The target is a bacterial DUF4258 domain-containing protein.

Target sequence: MNFIISAHAMQRSTERGIPREMIEEILSNPDKIIDDESGEDGQKVYQSLFTFSNEKTYLVQVFVNVSSEPLVVKTTYRTSKLNKYYES

Starting antibody Fv, with heavy (HC) and light (LC) chains each numbered sequentially: VH: EVQLVESGGGLVKPGGSLRLSCAASGFTFSDYWMHWVRQTPEKRLEWVATISIDGSSTYFPDSVKGRFTISRDNAKNSLYLQMNSLRAEDTAVYYCARIYFRRRKGLIFKLDVWGQGTTVTVSS VL: DIVMTQTPLSLSVTPGQPASISCKSSQRLGDDDLPTYLNWYLQKPGQSPQLLIYYVSNRYSGVPDRFSGSGSGTDFTLKISRVEAEDVGVYYCMQNLQYPYTFGGGTKVEIK

Folding the sequences together gives this model.
Amino acid sequence: MNFIISAHAMQRSTERGIPREMIEEILSNPDKIIDDESGEDGQKVYQSLFTFSNEKTYLVQVFVNVSSEPLVVKTTYRTSKLNKYYES
Amino acid sequence: EVQLVESGGGLVKPGGSLRLSCAASGFTFSDYWMHWVRQTPEKRLEWVATISIDGSSTYFPDSVKGRFTISRDNAKNSLYLQMNSLRAEDTAVYYCARIYFRRRKGLIFKLDVWGQGTTVTVSS
Amino acid sequence: DIVMTQTPLSLSVTPGQPASISCKSSQRLGDDDLPTYLNWYLQKPGQSPQLLIYYVSNRYSGVPDRFSGSGSGTDFTLKISRVEAEDVGVYYCMQNLQYPYTFGGGTKVEIK
Repeated sequence: MNFIISAHAMQRSTERGIPREMIEEILSNPDKIIDDESGEDGQKVYQSLFTFSNEKTYLVQVFVNVSSEPLVVKTTYRTSKLNKYYES
Repeated sequence: EVQLVESGGGLVKPGGSLRLSCAASGFTFSDYWMHWVRQTPEKRLEWVATISIDGSSTYFPDSVKGRFTISRDNAKNSLYLQMNSLRAEDTAVYYCARIYFRRRKGLIFKLDVWGQGTTVTVSS
Repeated sequence: DIVMTQTPLSLSVTPGQPASISCKSSQRLGDDDLPTYLNWYLQKPGQSPQLLIYYVSNRYSGVPDRFSGSGSGTDFTLKISRVEAEDVGVYYCMQNLQYPYTFGGGTKVEIK
């Protein structure tokens, strides 16, 4: 899957502990894709659960504008609060 | 039993080209992202290239970007590094390595298995 | 680019004594609540590098418990509680948080 991410957005992802390979894996093989809460057309959230070796599970979200080719990754987010995954 | 075996190294003049190969066995090659890492004569380790499981994404440091190309053939369990416009500073032992991934849930990023290396010497 | 600085460059250790290796990154690699993408490798004489520690402190399969990793932010440490002859080689730290992935310069451990 072709996508772009700005240097700024990638830097923010890195600060959140989300390396590029994790973004690539989520975009290629997401657990779920939901609509972004913004309600704007073409705005999607790609979601996957990850369990690290410390046995803590996180929801990782990749916020994507899918109205263009290639896709544009806007931002990423990681949380241990899994309610958004199960409620969607 | 997991093995990575590099080949294709040799002596080449500056400006020349080489193609390295890495043969994988003992694991499901198509489930793993693959890397090339090199070790200079000064024993420094430098990451050189990364390729995603289907080959659709590739990454390179600036030092080799535009000169090196990484590819894979999942049907043949093989990884390749095409090196063009070689320079003296490209002289190194080249290793292929896999990143341990689970395709879903629980991704863990680590270079857990390395090959034995193949030596590239770029010299006049 | 994240620069990884290892100290010391070499250690000469009496068998059975502890060894400690420092790795400092030029920027933070993570926080207390986040995975920190800091790894340690050993390259024994004549061999390719082998993984010892991932995520700062997790021992890879088959690695003896005399090896331990610690640290956070920019400062990381590998300790060998009792150095054995088989521990001889060059130790490297490595970050895989962001491209380019970068390694420390290595620390050579020898038995004296």

All structures and changes in binding described here are computed predictions, not measurements.

The first variant combines HC R104Y/F109D with LC N58H. In the starting design, HC Arg104 forms a salt bridge with target Asp31, HC Phe109 rests against target Glu21 and Met22, and LC Asn58 hydrogen-bonds to target Ser53. The modelled interaction gets weaker, so the starting design remains the incumbent. The variant has no reliable binding geometry. Placing a carboxylate beside target Glu21 is a plausible cost, although the mutations cannot be judged separately.

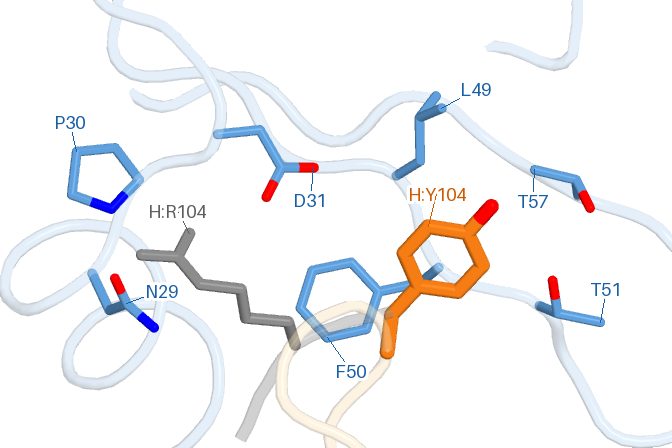
HC R104Y near target Asp31, Phe50 and Thr51, with the old side chain in gray, the new one in orange and target residues in blue. Only one of the repeated predictions is pictured each time, with dashes for its possible hydrogen bonds; the description keeps to bonds found in a majority of the models.

HC G106P is next paired with LC L34I. The glycine only grazes target Phe50 and Thr51, while the leucine lies against target Arg16 and Arg78. Predicted affinity increases, and this variant becomes the incumbent. HC Pro106 meets target Ser53, and LC Ile34 contacts target Gly17, Phe52, Tyr58 and Arg78, although LC Asn58 loses its hydrogen bond. Proline may stiffen CDR-H3 and isoleucine may fit the aromatic patch better, but this comparison isolates neither.

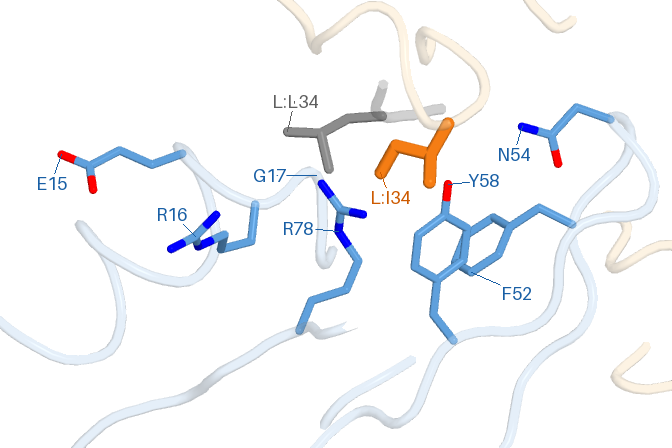
LC L34I with target Arg16, Gly17, Phe52, Tyr58 and Arg78.

Another variant carries HC L107V and LC N96I/L97F. HC Leu107 sits against target Phe50 and Phe52 and shares a backbone hydrogen bond with target Thr51. LC Asn96 brushes target Pro19, and LC Leu97 contacts target Thr14 and Gly17. The result is a large predicted loss, and the incumbent stands. The new contacts cannot be assigned with confidence. Valine may be too short to reach the aromatic rings, or phenylalanine too bulky beside target Gly17.

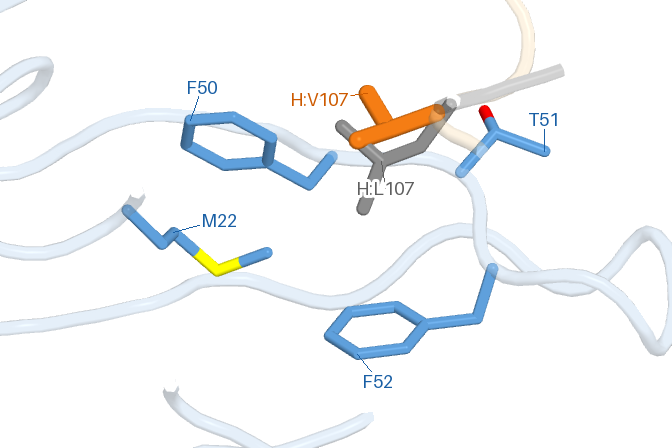
HC L107V with target Met22, Phe50, Thr51 and Phe52.

HC F101D replaces a CDR-H3 ring that lies across Met22 and Glu25 of a target helix. It comes out far behind in the prediction and is dropped. No dependable model of the complex emerges. Aspartate probably both uncovers the hydrophobic methionine and brings negative charge to an already acidic surface.

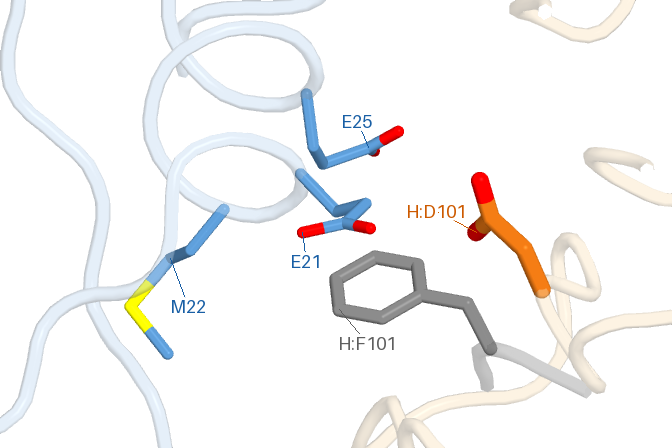
HC F101D, overlaid on the incumbent's pose, with target Glu21, Met22 and Glu25.

HC P106E is tested with LC G30L. The proline contacts target Ser53, whereas the glycine has no persistent partner on the target. Predicted affinity decreases sharply, and neither mutation is kept. The variant cannot be placed reliably on the target. Proline and glycine both have unusual backbone preferences, so replacing either could reshape a binding loop.

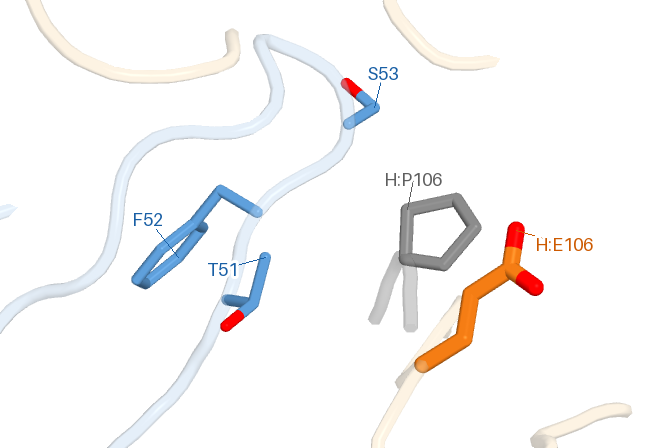
HC P106E, overlaid on the incumbent's pose, with target Thr51, Phe52 and Ser53.

HC I53R alters a CDR-H2 residue that makes no sustained contact with the target. The mutation is predicted to be beneficial and joins the incumbent. HC Arg53 forms a salt bridge with target Glu25, which also gains a hydrogen bond from HC Trp33 while losing its salt bridge and packing with HC Arg103. The long, positive side chain likely lets an idle position reach the acidic helix.

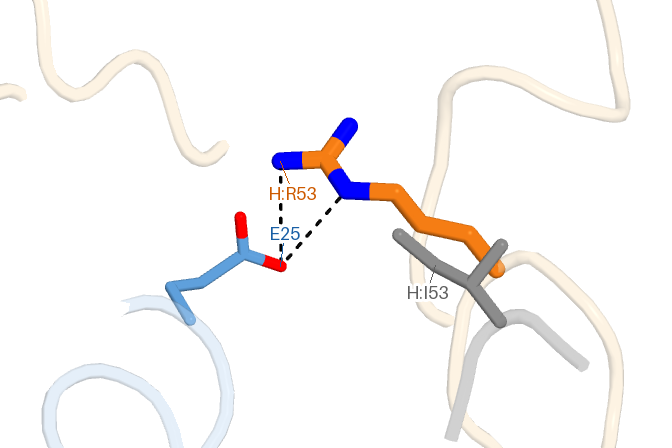
HC I53R with target Glu25.

In HC R103Y, the original arginine forms a salt bridge with target Asp31, leans on target Phe50, and hydrogen-bonds to target Ser48 and the backbone of target Glu25 and Asn29. The modelled interaction weakens, so arginine stays. Tyrosine keeps the bond to target Ser48 and lies against target Glu25, Ile26 and Phe50, while HC Arg104 takes over target Asn29 and Asp31. That compensation appears insufficient to replace a charged hydrogen-bond donor at HC position 103.

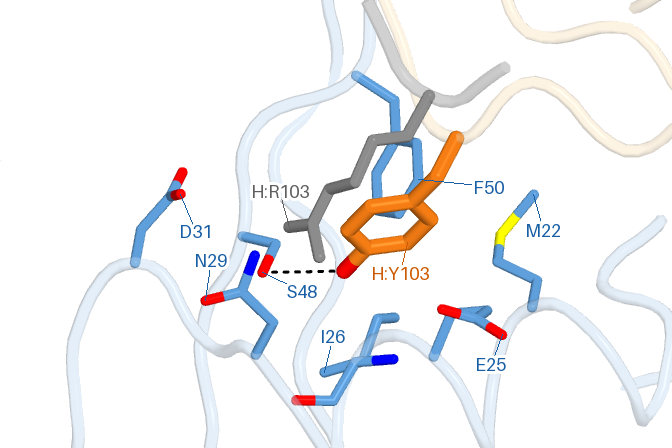
HC R103Y with target Glu25, Ile26, Asn29, Asp31, Ser48 and Phe50.

HC F109I changes a ring that, in the incumbent, rests on target Pro19 and Glu21. This variant comes out behind in the prediction and is set aside. Isoleucine makes only glancing contact with target Pro19, and new bonds elsewhere, to target Met1 and Asp31, do not rescue it. Hydrophobicity alone seems inadequate here without the reach and flat face of phenylalanine.

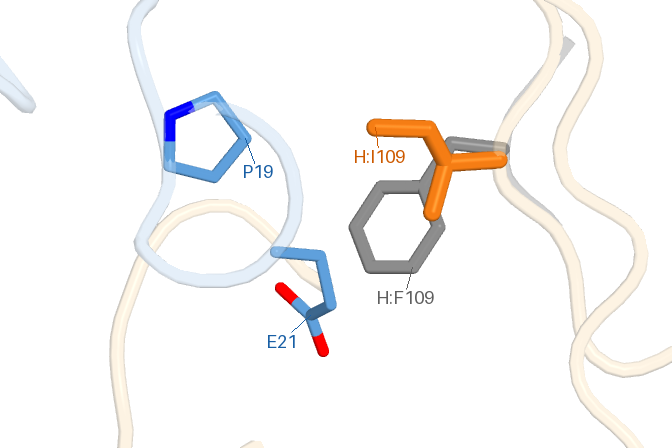
HC F109I with target Pro19 and Glu21.

LC I34L restores the starting residue where isoleucine contacts target Gly17, Phe52, Tyr58 and Arg78. The reversion is predicted to be deleterious, and isoleucine is retained. Leucine returns to target Arg16 and Arg78, leaving the aromatic residues, and LC Asp33 loses its backbone hydrogen bond to target Asn54. Because the side chains are isomers, this single mutation points to shape, with branching near the backbone apparently suiting the site.

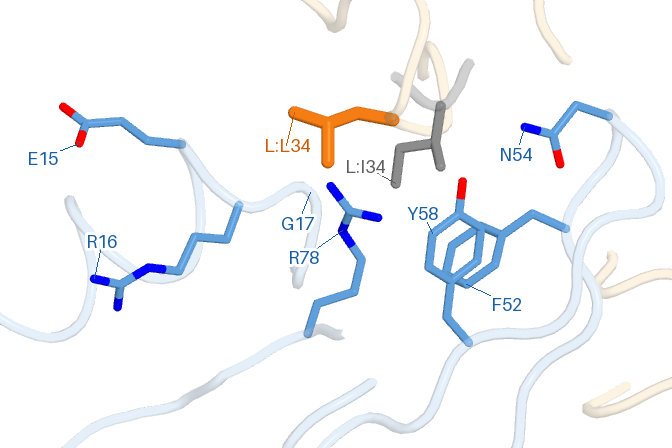
LC I34L with target Arg16, Gly17, Phe52, Asn54, Tyr58 and Arg78.

HC R104D and LC P35N are introduced together. At this stage HC Arg104 has no stable target contact, and LC Pro35 touches target Asn54. A predicted gain makes this variant the incumbent. LC Asn35 lies against target Phe52 and hydrogen-bonds to both the backbone and side chain of target Ser53. HC Asp104 merely skims target Thr51, while HC Arg103 trades its bonds to target Asn29 and Ser48 for the backbone of target Leu49. The bonds to target Ser53 offer a likely explanation, but either mutation could contribute.

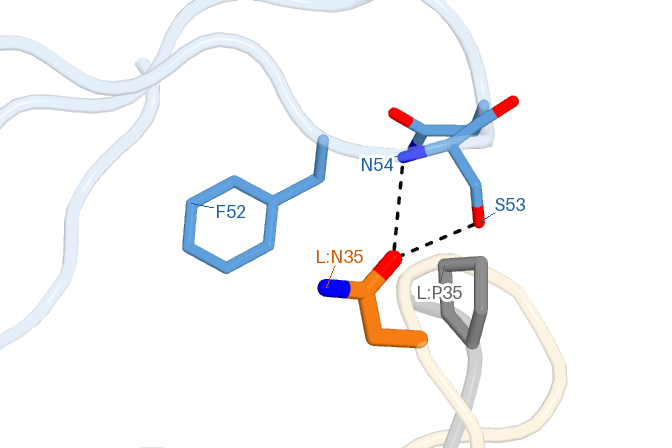
LC P35N with target Phe52, Ser53 and Asn54.

The next variant joins HC F109Y to LC L97V/Y101R. HC Phe109 covers target Pro19 and Glu21, LC Leu97 meets target Thr14 and Gly17, and LC Tyr101 touches and hydrogen-bonds to target Glu21. The modelled interaction gets much weaker, leaving the incumbent in place. HC Tyr109 hydrogen-bonds to target Glu21 and LC Arg101 forms a salt bridge with it, but LC Val97 scarcely reaches the target. LC Asp31 also loses its salt bridge with target Arg78 and approaches the like-charged target Glu15. Poorer packing and repulsion may outweigh the new polar contacts.

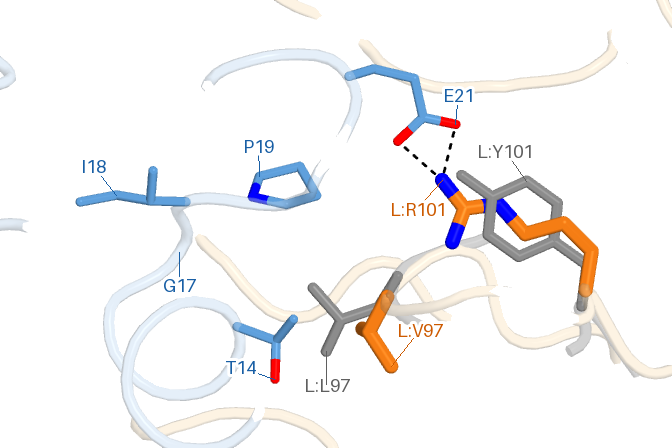
LC L97V/Y101R with target Thr14, Gly17, Pro19 and Glu21.

In LC N35M/Y55Q/Y101H, the outgoing LC Asn35 contacts target Phe52 and hydrogen-bonds to target Ser53, LC Tyr55 abuts that serine, and LC Tyr101 hydrogen-bonds to target Glu21. The variant comes out ahead in the prediction and is carried forward. LC Met35 lies along target Phe52 and Ser53, LC Gln55 hydrogen-bonds to the serine, and LC His101 has only marginal contact with target Glu21. Methionine may supply nonpolar packing while glutamine takes over the polar role, though their individual effects are unresolved.

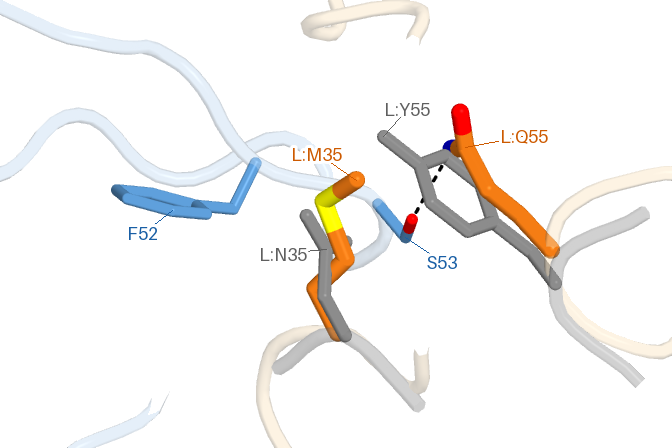
LC N35M/Y55Q with target Phe52 and Ser53.

HC D104S/L107Y is combined with LC I34Y. HC Asp104 grazes target Thr51, and HC Leu107 contacts target Phe50 and Phe52. LC Ile34 sits among target Phe52, Tyr58 and Arg78, its backbone bonded to that of target Ser53 and Asn54. The combination is predicted to be strongly deleterious and is discarded. HC Ser104 stays peripheral, HC Tyr107 meets target Met22 and Phe50, and LC Tyr34 keeps target Tyr58 and Arg78 but loses the backbone bonds. Neither tyrosine packs against target Phe52, suggesting that larger rings fit poorly around it.

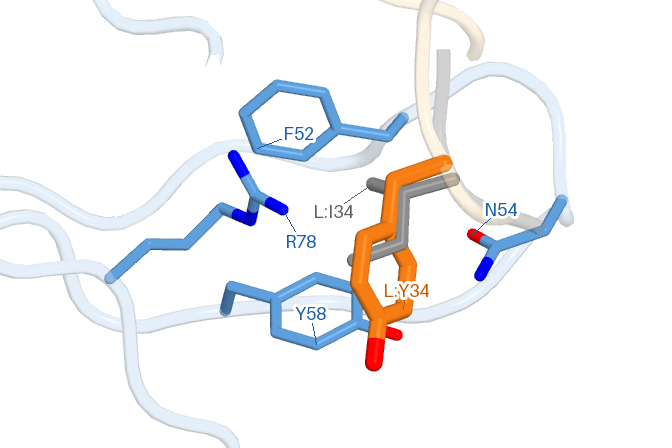
LC I34Y with target Phe52, Asn54, Tyr58 and Arg78.

HC K105L replaces a lysine lying against target Thr51. The mutation is predicted to be neutral, and the incumbent keeps lysine. Leucine makes the same contact, which suggests that the aliphatic part of the side chain suffices and the charge adds little.

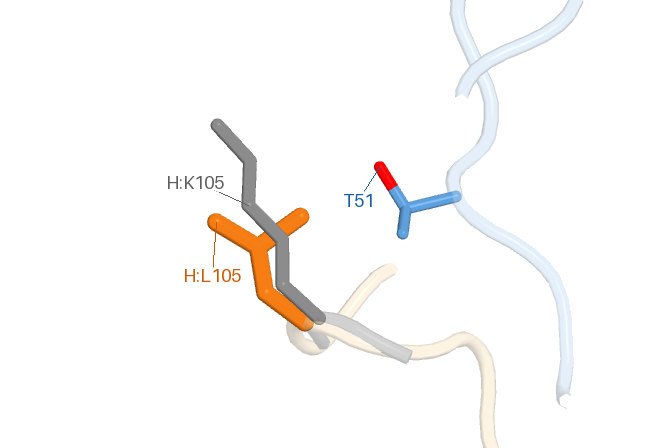
HC K105L with target Thr51.

HC W33L exchanges a CDR-H1 tryptophan that rests against target Glu21 and Glu24. Predicted affinity is essentially unchanged, and tryptophan remains. Leucine hardly reaches either glutamate, so the ring's contact with these charged residues may be worth less than its size implies.

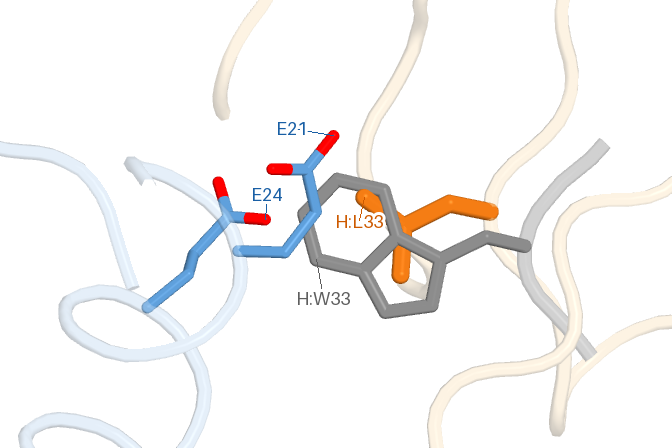
HC W33L with target Glu21 and Glu24.

LC I34S/M35N alters adjacent CDR-L1 residues, the isoleucine contacting target Phe52, Tyr58 and Arg78 and the methionine contacting target Phe52 and Ser53. A predicted loss follows, and the incumbent is unchanged. LC Ser34 still touches both aromatic residues and hydrogen-bonds to target Arg78, while LC Asn35 hydrogen-bonds to target Ser53. However, HC Leu107 loses contact with target Phe52. The added polar bonds probably fail to repay the reduced hydrophobic cover around that ring.

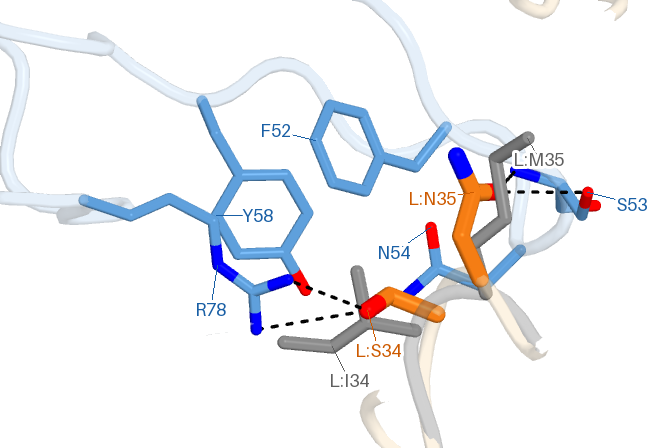
LC I34S/M35N with target Phe52, Ser53, Asn54, Tyr58 and Arg78.

LC H101N changes a histidine that only brushes target Glu21. The variant comes out about level in the prediction, so histidine is kept. Asparagine makes no lasting target contact, and there was probably little interaction to lose.

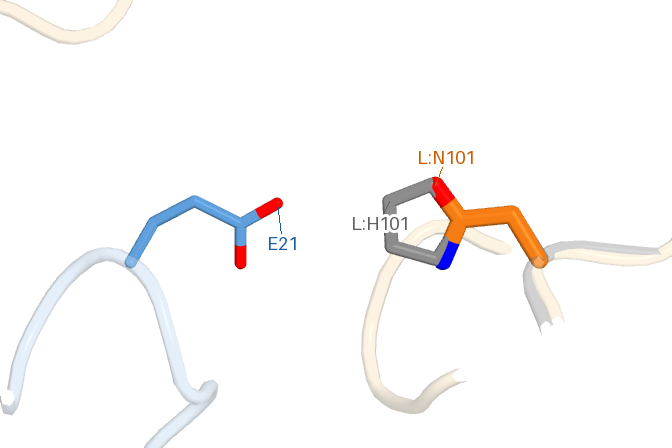
LC H101N with target Glu21.

The best design overall carries HC I53R/R104D/G106P and LC L34I/P35M/Y55Q/Y101H. It comes out far ahead of the starting design in the prediction, and its interface is modelled with confidence.

Final sequence: VH: EVQLVESGGGLVKPGGSLRLSCAASGFTFSDYWMHWVRQTPEKRLEWVATISRDGSSTYFPDSVKGRFTISRDNAKNSLYLQMNSLRAEDTAVYYCARIYFRRDKPLIFKLDVWGQGTTVTVSS VL: DIVMTQTPLSLSVTPGQPASISCKSSQRLGDDDIMTYLNWYLQKPGQSPQLLIYQVSNRYSGVPDRFSGSGSGTDFTLKISRVEAEDVGVYYCMQNLQYPHTFGGGTKVEIK

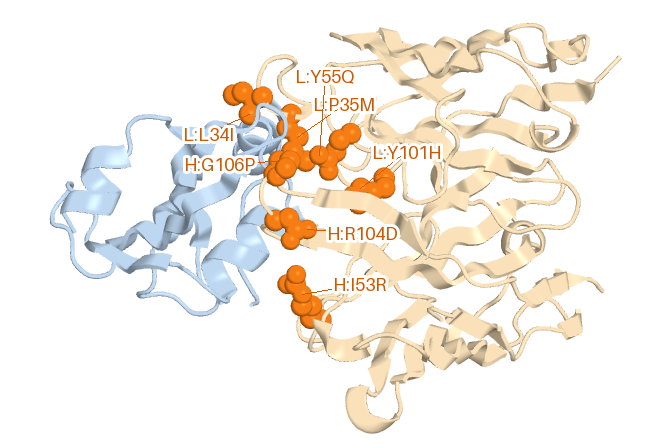
The final complex, with the target in pale blue, the binder in pale orange and side chains that differ from the start as orange spheres.

Against this target, the predictions favor positive charge facing target Glu25 and Asp31, supplied by HC Arg53 and HC Arg103. They also favor phenylalanine at HC positions 101 and 109, covering target Pro19, Glu21, Met22 and Glu25. Around target Phe52 and Tyr58, they prefer medium-sized nonpolar side chains. LC Ile34 is supported by a single mutation, whereas the evidence for HC Pro106, HC Leu107 and LC Met35 comes from combined changes. The same caution applies to LC Gln55 as a hydrogen-bond partner for target Ser53, and to LC Leu97 against target Thr14 and Gly17. HC positions 33 and 105 tolerate leucine, and LC position 101 accepts asparagine in place of histidine.

The predictions disfavor aspartate in place of the rings facing the acidic helix, tyrosine at HC position 103, isoleucine at HC position 109 and leucine at LC position 34. Variants that resize HC Leu107 or LC Leu97, or make LC Ile34 bulky or polar, also fall behind. Added hydrogen bonds or salt bridges appear most useful when the nonpolar fit around them is preserved.